User: Which surface of the bacterial flagellar protein FliS does this 80-residue binder cover? Here are the chains I have.
Target, FliS: MLAAKQFMTQNKPRPNTQKNPYLVQKIMSASPEQLVSYVYDAGIKACSLENRSDATRAVQVLINALDFDQKEMSLTFFNVYRYINYTISQGNFAEAKRNLEDLKSTWTKAMKVV
Starting binder: MREFIEREAKYLSDEEVREELYRRVDYFEEEGFSDNEIAEELAEYMAEVAEEVDPEDDEEEYIELMLIYISILLYLRFNQ

Folding the sequences together gives this model.
């Protein structure tokens, strides 16, 4: 593992500047539930920027994180995520953002994350 | 693993990062790494890339990188 990593890293030039070591450390140590909360944040920001591609991508990550083997709750989230994708496709970023904020609030309360 | 990474990385605007992810997946598959071992190597690479990006200067690039980085980490959490 380490030898293969060193081989790949040593053979490719990389920037020498580090700008966000604190944030990367926070993400690396986060529980799955906290990672989902970060994806909500990314989607909310993408909606604020009116970036349709990034907003749709964030919702797709949320969909991919659903555990369909578990319960009816997963289907409820899935249907809301599909609605959010629809509002994004229509350019209604305000509605998409509002729904993502509501889902984040519900998620963070249920999972006791921020 | 290659299908997962292609799906997650196709939206990256940074072609260099996208192609490097594909190259690393192919390399580690040829070396016999398991899917989880490959995901660990890619997560370390994405951490290095993300450390080089200023989220206030390149907000959209940062979102793209963070989304793929988090998706790889979620894969590891759910498949461990």
């Amino acid at each position: 593992m380490l030898a293969a990593k060193q081989f790949m890293t040593q053979n490719k030039p990389r920037p020498n500047t580090q700008k966000n070591p604190y944030l990367v450390q926070k993400i690396m140590s986060a529980s799955p539930e906290q990672l989902v909360s970060y994806v909500y944040d990314a989607g909310i920001k993408a909606c604020s920027l009116e970036n349709r591609s990034d907003a749709t991508r964030a919702v797709q990550v949320l969909i991919n994180a659903l555990d369909f083997d578990q319960k009816e709750m997963s289907l409820t989230f899935f249907n809301v995520y599909r609605y959010i994708n629809y509002t994004i496709s229509q350019g209604n970023f305000a509605e998409a953002k509002r729904n993502l904020e509501d889902l984040k609030s519900t998620w963070t309360k249920a999972m006791k994350v921020v | 693993m290659r299908e997962f990474i292609e799906r997650e990385a196709k939206y990256l605007s940074d072609e260099e990062v996208r192609e490097e992810l594909y190259r690393r997946v192919d390399y580690f598959e040829e070396e016999g790494f398991s899917d989880n071992e490959i995901a660990e190597e890619l997560a370390e690479y994405m951490a290095e890339v993300a450390e080089e990006v200023d989220p206030e200067d390149d907000e959209e690039e940062y979102i793209e990188l963070m989304l793929i980085y988090i998706s790889i980490l979620l894969y590891l959490r759910f498949n461990q």

Advisor: It covers a mostly greasy strip of helices on FliS, a chaperone for flagellin. The target's Leu23, Val24, Ile27, Met28, Pro32, Leu35, Val39 and Ala42 line it, with Lys45, Asn51, Asp54 and Arg57 adding polar and charged spots. The binder's helix 4 lies along this strip, with Leu67, Tyr69, Ile70, Leu73 and Leu74 among its contacts. Helix 3 sits near Arg14 to Val24, and Glu8 in helix 1 reaches Arg57. The structures are computed, and so are the outcomes: each is a predicted change in binding, not one measured in a lab.

User: Take the first candidate, on helix 3: glutamate 48 to aspartate. What happens?

Advisor: The swap is predicted to be neutral, so the best design so far stays the starting one. Glu48 forms a salt bridge with the target's Arg14, and the shorter Asp48 has no lasting contact. That salt bridge probably contributes little.

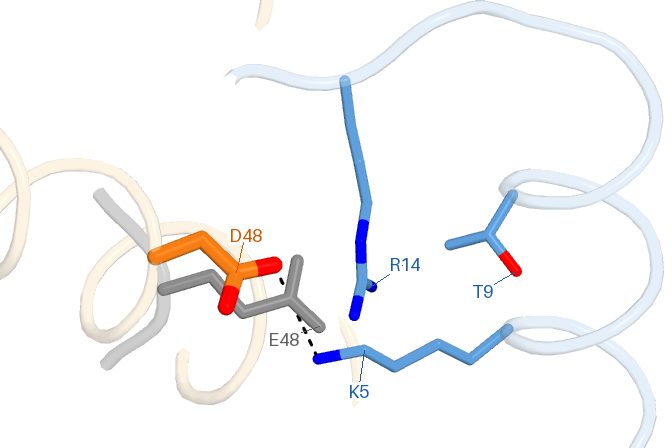
Glutamate 48 to aspartate, with the old side chain gray, the new one orange and the target's Lys5, Thr9 and Arg14 blue. Here and below, any dashes link polar atoms that lie close in one sampled model; the text goes by what most predictions agree on, which may be fewer bonds.

User: Nearby on the same helix, what about glutamate 52 to glycine?

Advisor: It is predicted to be tolerated, with no real gain or loss, and is not carried forward. Glu52 rests against the target's Thr17, and Gly52, having no side chain, touches nothing steadily. The contact with Thr17 seems dispensable.

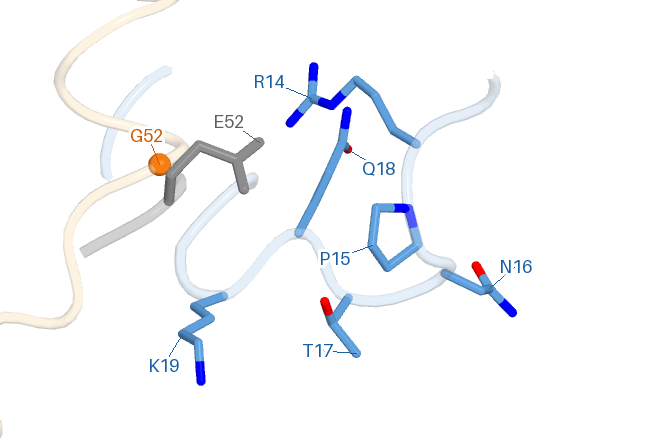
Glutamate 52 to glycine, near the target's Arg14 to Lys19.

User: Now helix 2, which is away from the interface: arginine 24 to valine?

Advisor: This candidate is predicted to bind worse, and the starting design remains the best. Neither Arg24 nor Val24 of the binder has a steady contact with FliS, so the contacts do not explain the loss.

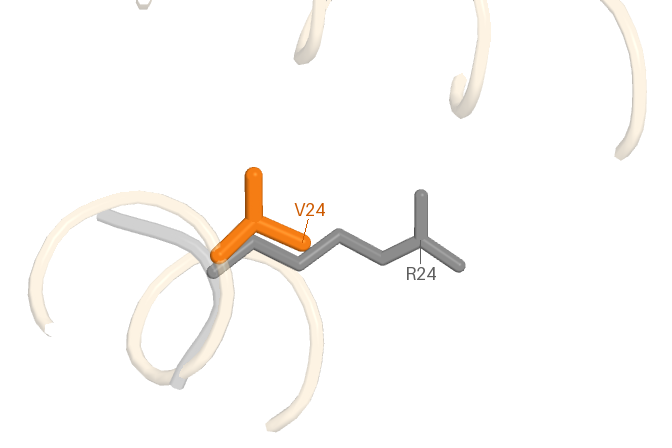
Arginine 24 to valine, with the old binder laid onto the new pose and no target residue close enough to be drawn.

User: Back on the interface, glutamate 59 in helix 4 goes to isoleucine. How does that fare?

Advisor: The swap is predicted to be deleterious, and it is dropped. Glu59 pairs its negative charge with the target's Lys45 and also lies against Leu49. Isoleucine has no charge to offer Lys45, which may be why it does worse; the model gives no reliable placement for it.

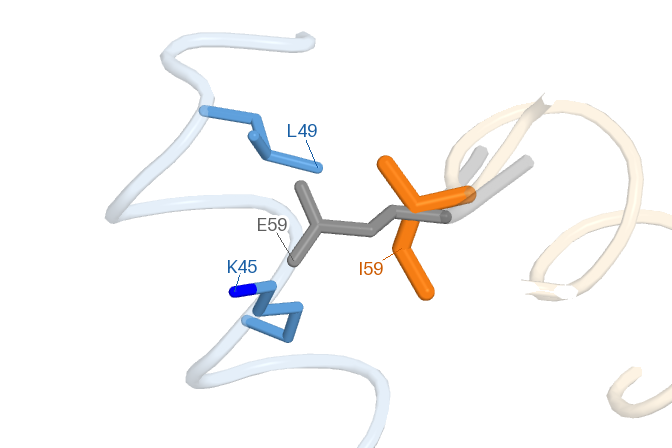
Glutamate 59 to isoleucine, beside the target's Lys45 and Leu49.

User: And glutamate 41 to tyrosine, on helix 3?

Advisor: It is predicted to be neutral, and the best design so far is unchanged. Neither side chain holds a steady contact with the target. Elsewhere, Glu59 gains packing on Lys45 while Leu67 loses its touch on Val61, small shifts that come to nothing overall.

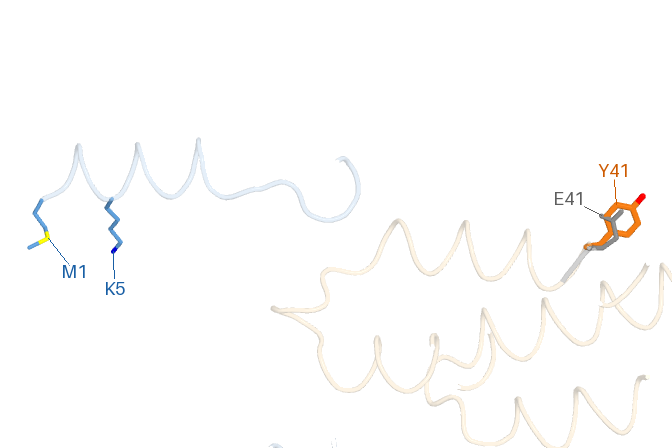
Glutamate 41 to tyrosine, with the target's Met1 and Lys5 drawn.

User: Leucine 67 sits mid-helix 4, against the strip. What if it becomes tyrosine?

Advisor: This one is predicted to bind far worse, and is rejected. Leu67 nestles among the target's Ala42, Arg57, Ala58 and Val61. Tyrosine is larger and carries a polar hydroxyl, so it probably suits this snug spot poorly, and its modelled position is uncertain.

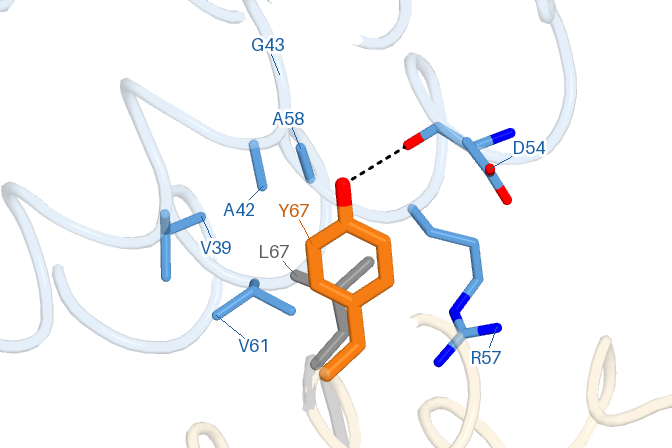
Leucine 67 to tyrosine, among the target's Val39, Ala42, Gly43, Asp54, Arg57, Ala58 and Val61.

User: On helix 3 again, glutamate 44 to histidine?

Advisor: The swap is predicted to be tolerated, making no clear difference, and is not kept. Glu44 has no steady partner on FliS, and His44 only grazes Met28. So slight a contact would not be expected to change much.

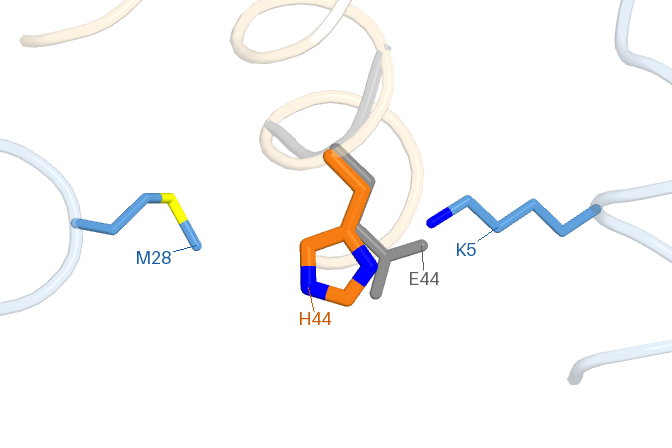
Glutamate 44 to histidine, near the target's Lys5 and Met28.

User: Toward the end of helix 4, arginine 77 to methionine?

Advisor: It is predicted to be damaging, so arginine stays. The side chain of Arg77 hydrogen-bonds to the backbone of the target's Met28 and Ala30 and lies over Pro32. Methionine cannot replace those hydrogen bonds, a likely reason for the loss, and its own position is not modelled reliably.

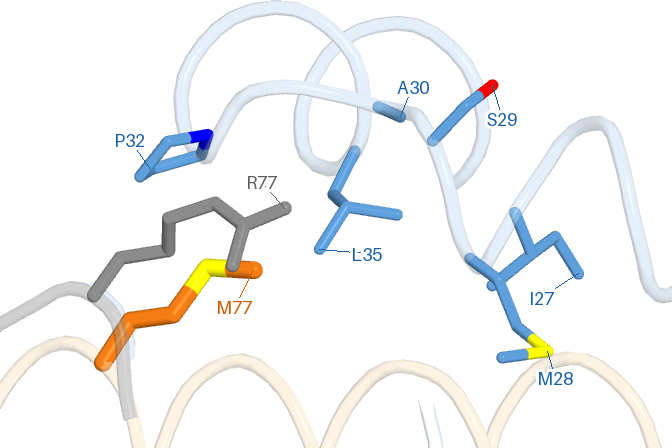
Arginine 77 to methionine, by the target's Ile27, Met28, Ser29, Ala30, Pro32 and Leu35.

User: Also in helix 4, tyrosine 69 to leucine?

Advisor: This candidate is predicted to bind far better, and becomes the best design so far. Tyr69 rests on the target's Val24 and Ile27, whereas Leu69 rests on Ile27 and Met28. Leu73 also gains Met28, though Leu67 loses Val61. A smaller, fully nonpolar side chain probably suits this greasy patch better.

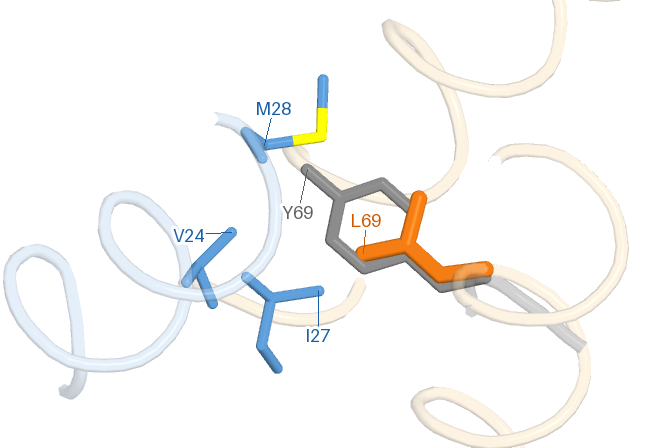
Tyrosine 69 to leucine, against the target's Val24, Ile27 and Met28.

User: With Leu69 kept, try position 44 again, this time glutamate to lysine.

Advisor: Predicted to be neutral, it leaves the Leu69 design in place. Glu44 makes a glancing contact with the target's Lys5, and Lys44 an equally faint one with Met28. Even reversing the charge matters little here, presumably because neither side chain is firmly engaged.

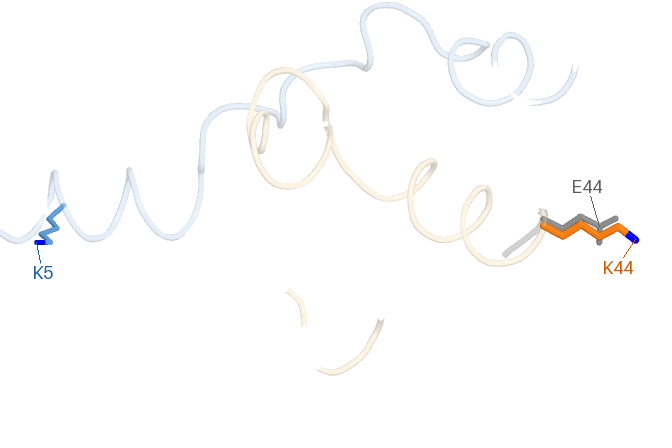
Glutamate 44 to lysine, near the target's Lys5.

User: What about glutamate 51 to asparagine, on helix 3?

Advisor: The swap is predicted to be tolerated, with binding about the same, and is not adopted. Glu51 hydrogen-bonds to the target's Gln18 and touches Val24, while its backbone bonds with that of Lys19 and Asn20. Asn51 keeps only Val24, so the lost polar contacts seem to be worth little.

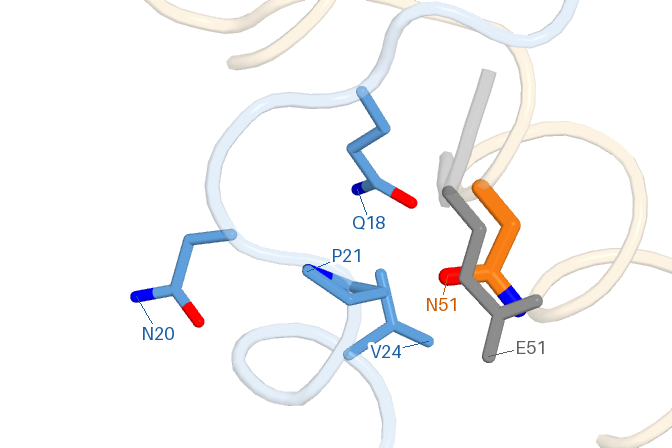
Glutamate 51 to asparagine, near the target's Gln18, Asn20, Pro21 and Val24.

User: Next door, alanine 50 to leucine?

Advisor: It is predicted to be advantageous, a plain gain, and joins Leu69 in the best design so far. Ala50 merely brushes the target's Asn20 and Val24, while Leu50 settles firmly on Val24. That added greasy contact probably outweighs two losses: Tyr11's packing on Arg57 and Glu51's backbone bond with Lys19.

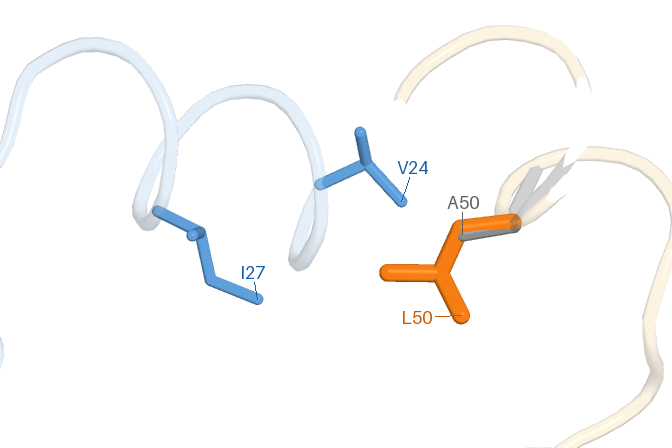
Alanine 50 to leucine, with the old binder laid onto the new pose and the target's Val24 and Ile27 drawn.

User: With both leucines in place, glutamate 8 in helix 1 goes to glutamine. What then?

Advisor: Binding is predicted to be about the same, a neutral swap that is not carried forward. Glu8 meets the target's Arg57 through a salt bridge and a hydrogen bond from its own backbone. Gln8 has no charge but still hydrogen-bonds to Arg57, which may be enough.

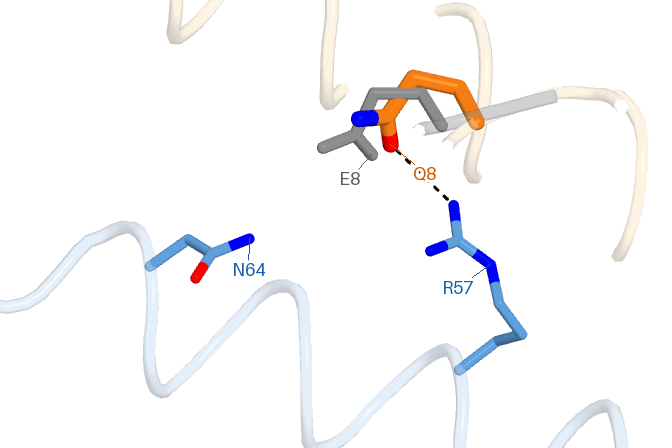
Glutamate 8 to glutamine, facing the target's Arg57 and Asn64.

User: Glutamate 52 to glycine comes up again, now on this improved design.

Advisor: Once more it is predicted to be tolerated, and the best design so far stands. Here Glu52 has no steady contact to begin with, and Gly52 has none either, which fits the lack of change.

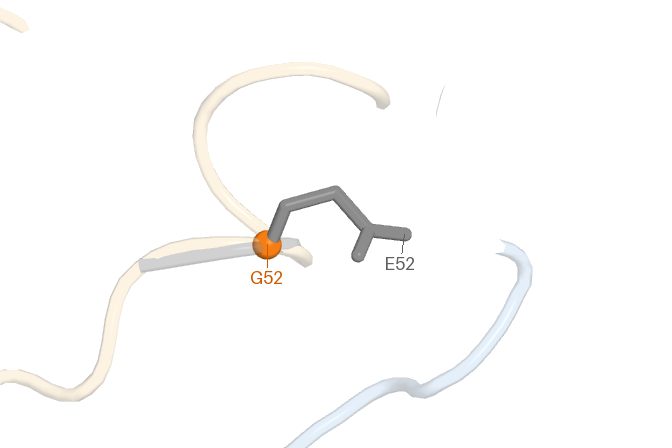
Glutamate 52 to glycine, with the old binder laid onto the new pose and no target residue close enough to be drawn.

User: And position 59 again, this time glutamate to arginine?

Advisor: This candidate is predicted to bind worse, and glutamate is retained. Glu59 forms a salt bridge with the target's Lys45; Arg59 puts a second positive charge near it, a likely cause of the loss. Arg59 does touch Leu49, and Glu52 gains a salt bridge with Arg14, but neither makes up for it.

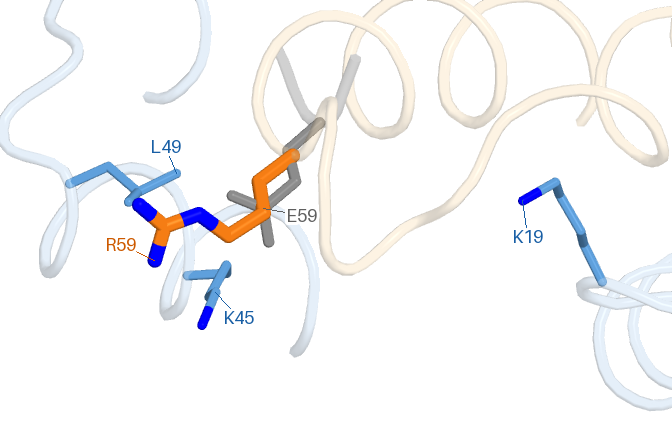
Glutamate 59 to arginine, near the target's Lys19, Lys45 and Leu49.

User: How about glutamate 51 to tyrosine?

Advisor: The swap is predicted to be neutral and is left out. Glu51 lies against the target's Val24, and Tyr51 covers Pro21 as well. The extra contact brings no predicted gain, and the contacts do not show why.

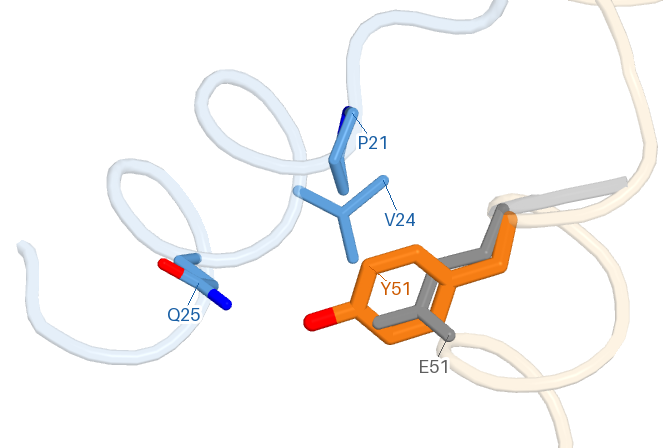
Glutamate 51 to tyrosine, by the target's Pro21, Val24 and Gln25.

User: In the loop before helix 4, glutamate 56 to leucine?

Advisor: It is predicted to be tolerated, with no clear change, so Glu56 stays. It only skims the target's Gln18, and Leu56 has no steady contact, so there was little to lose.

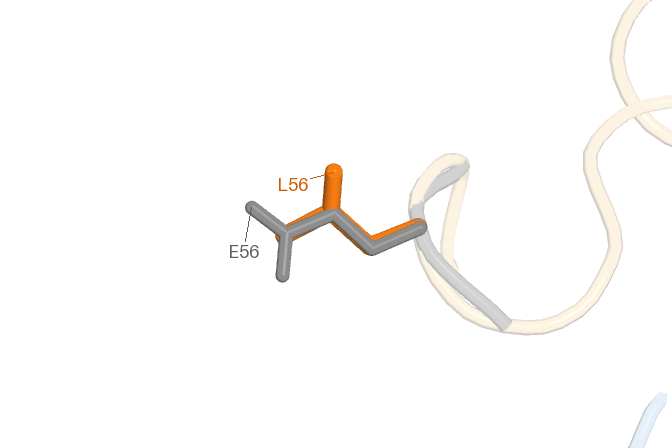
Glutamate 56 to leucine, with the old binder laid onto the new pose and no target residue close enough to be drawn.

User: Which design comes out on top, then?

Advisor: The one carrying tyrosine 69 to leucine and alanine 50 to leucine. It is predicted to bind far better than the start, and its interface is modelled with confidence.
Final binder: MREFIEREAKYLSDEEVREELYRRVDYFEEEGFSDNEIAEELAEYMAEVLEEVDPEDDEEEYIELMLILISILLYLRFNQ

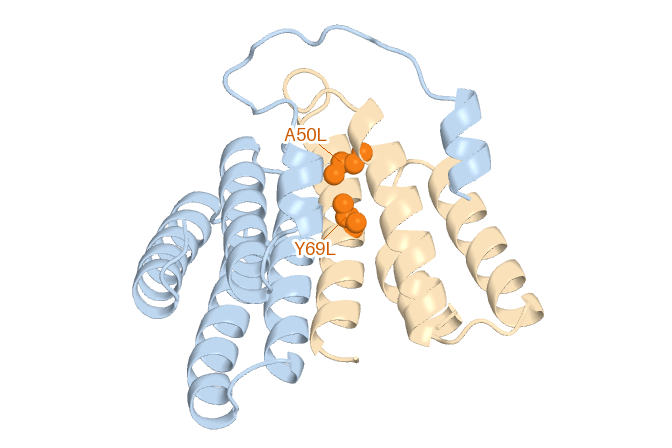
The whole final complex, with FliS pale blue, the binder pale orange and the two changed side chains as orange spheres.

User: So what does this target want from a binder?

Advisor: The predictions favor a helix with nonpolar side chains along the strip from Leu23 to Ala42. Leucine is preferred to tyrosine at binder positions 67 and 69, most strikingly so, and to alanine at 50, where it reaches Val24. Ile70, Leu73 and Leu74 also face greasy target residues, though no swap tests them.

Around that strip, a few polar partners seem to count. Position 59 favors a negative charge facing Lys45, since both isoleucine and arginine do worse. Position 77 favors arginine over methionine, probably for its hydrogen bonds to the backbone of Met28 and Ala30. At position 8, glutamate and glutamine serve about equally well opposite Arg57.

The swaps tried at 41, 44, 48, 51, 52 and 56 change little, so these positions look like poor places to seek large gains. What to avoid is tyrosine at 67 or 69, and losing the negative charge at 59. Arginine 24 is best left alone too: replacing it with valine is predicted to hurt, for reasons the contacts do not reveal.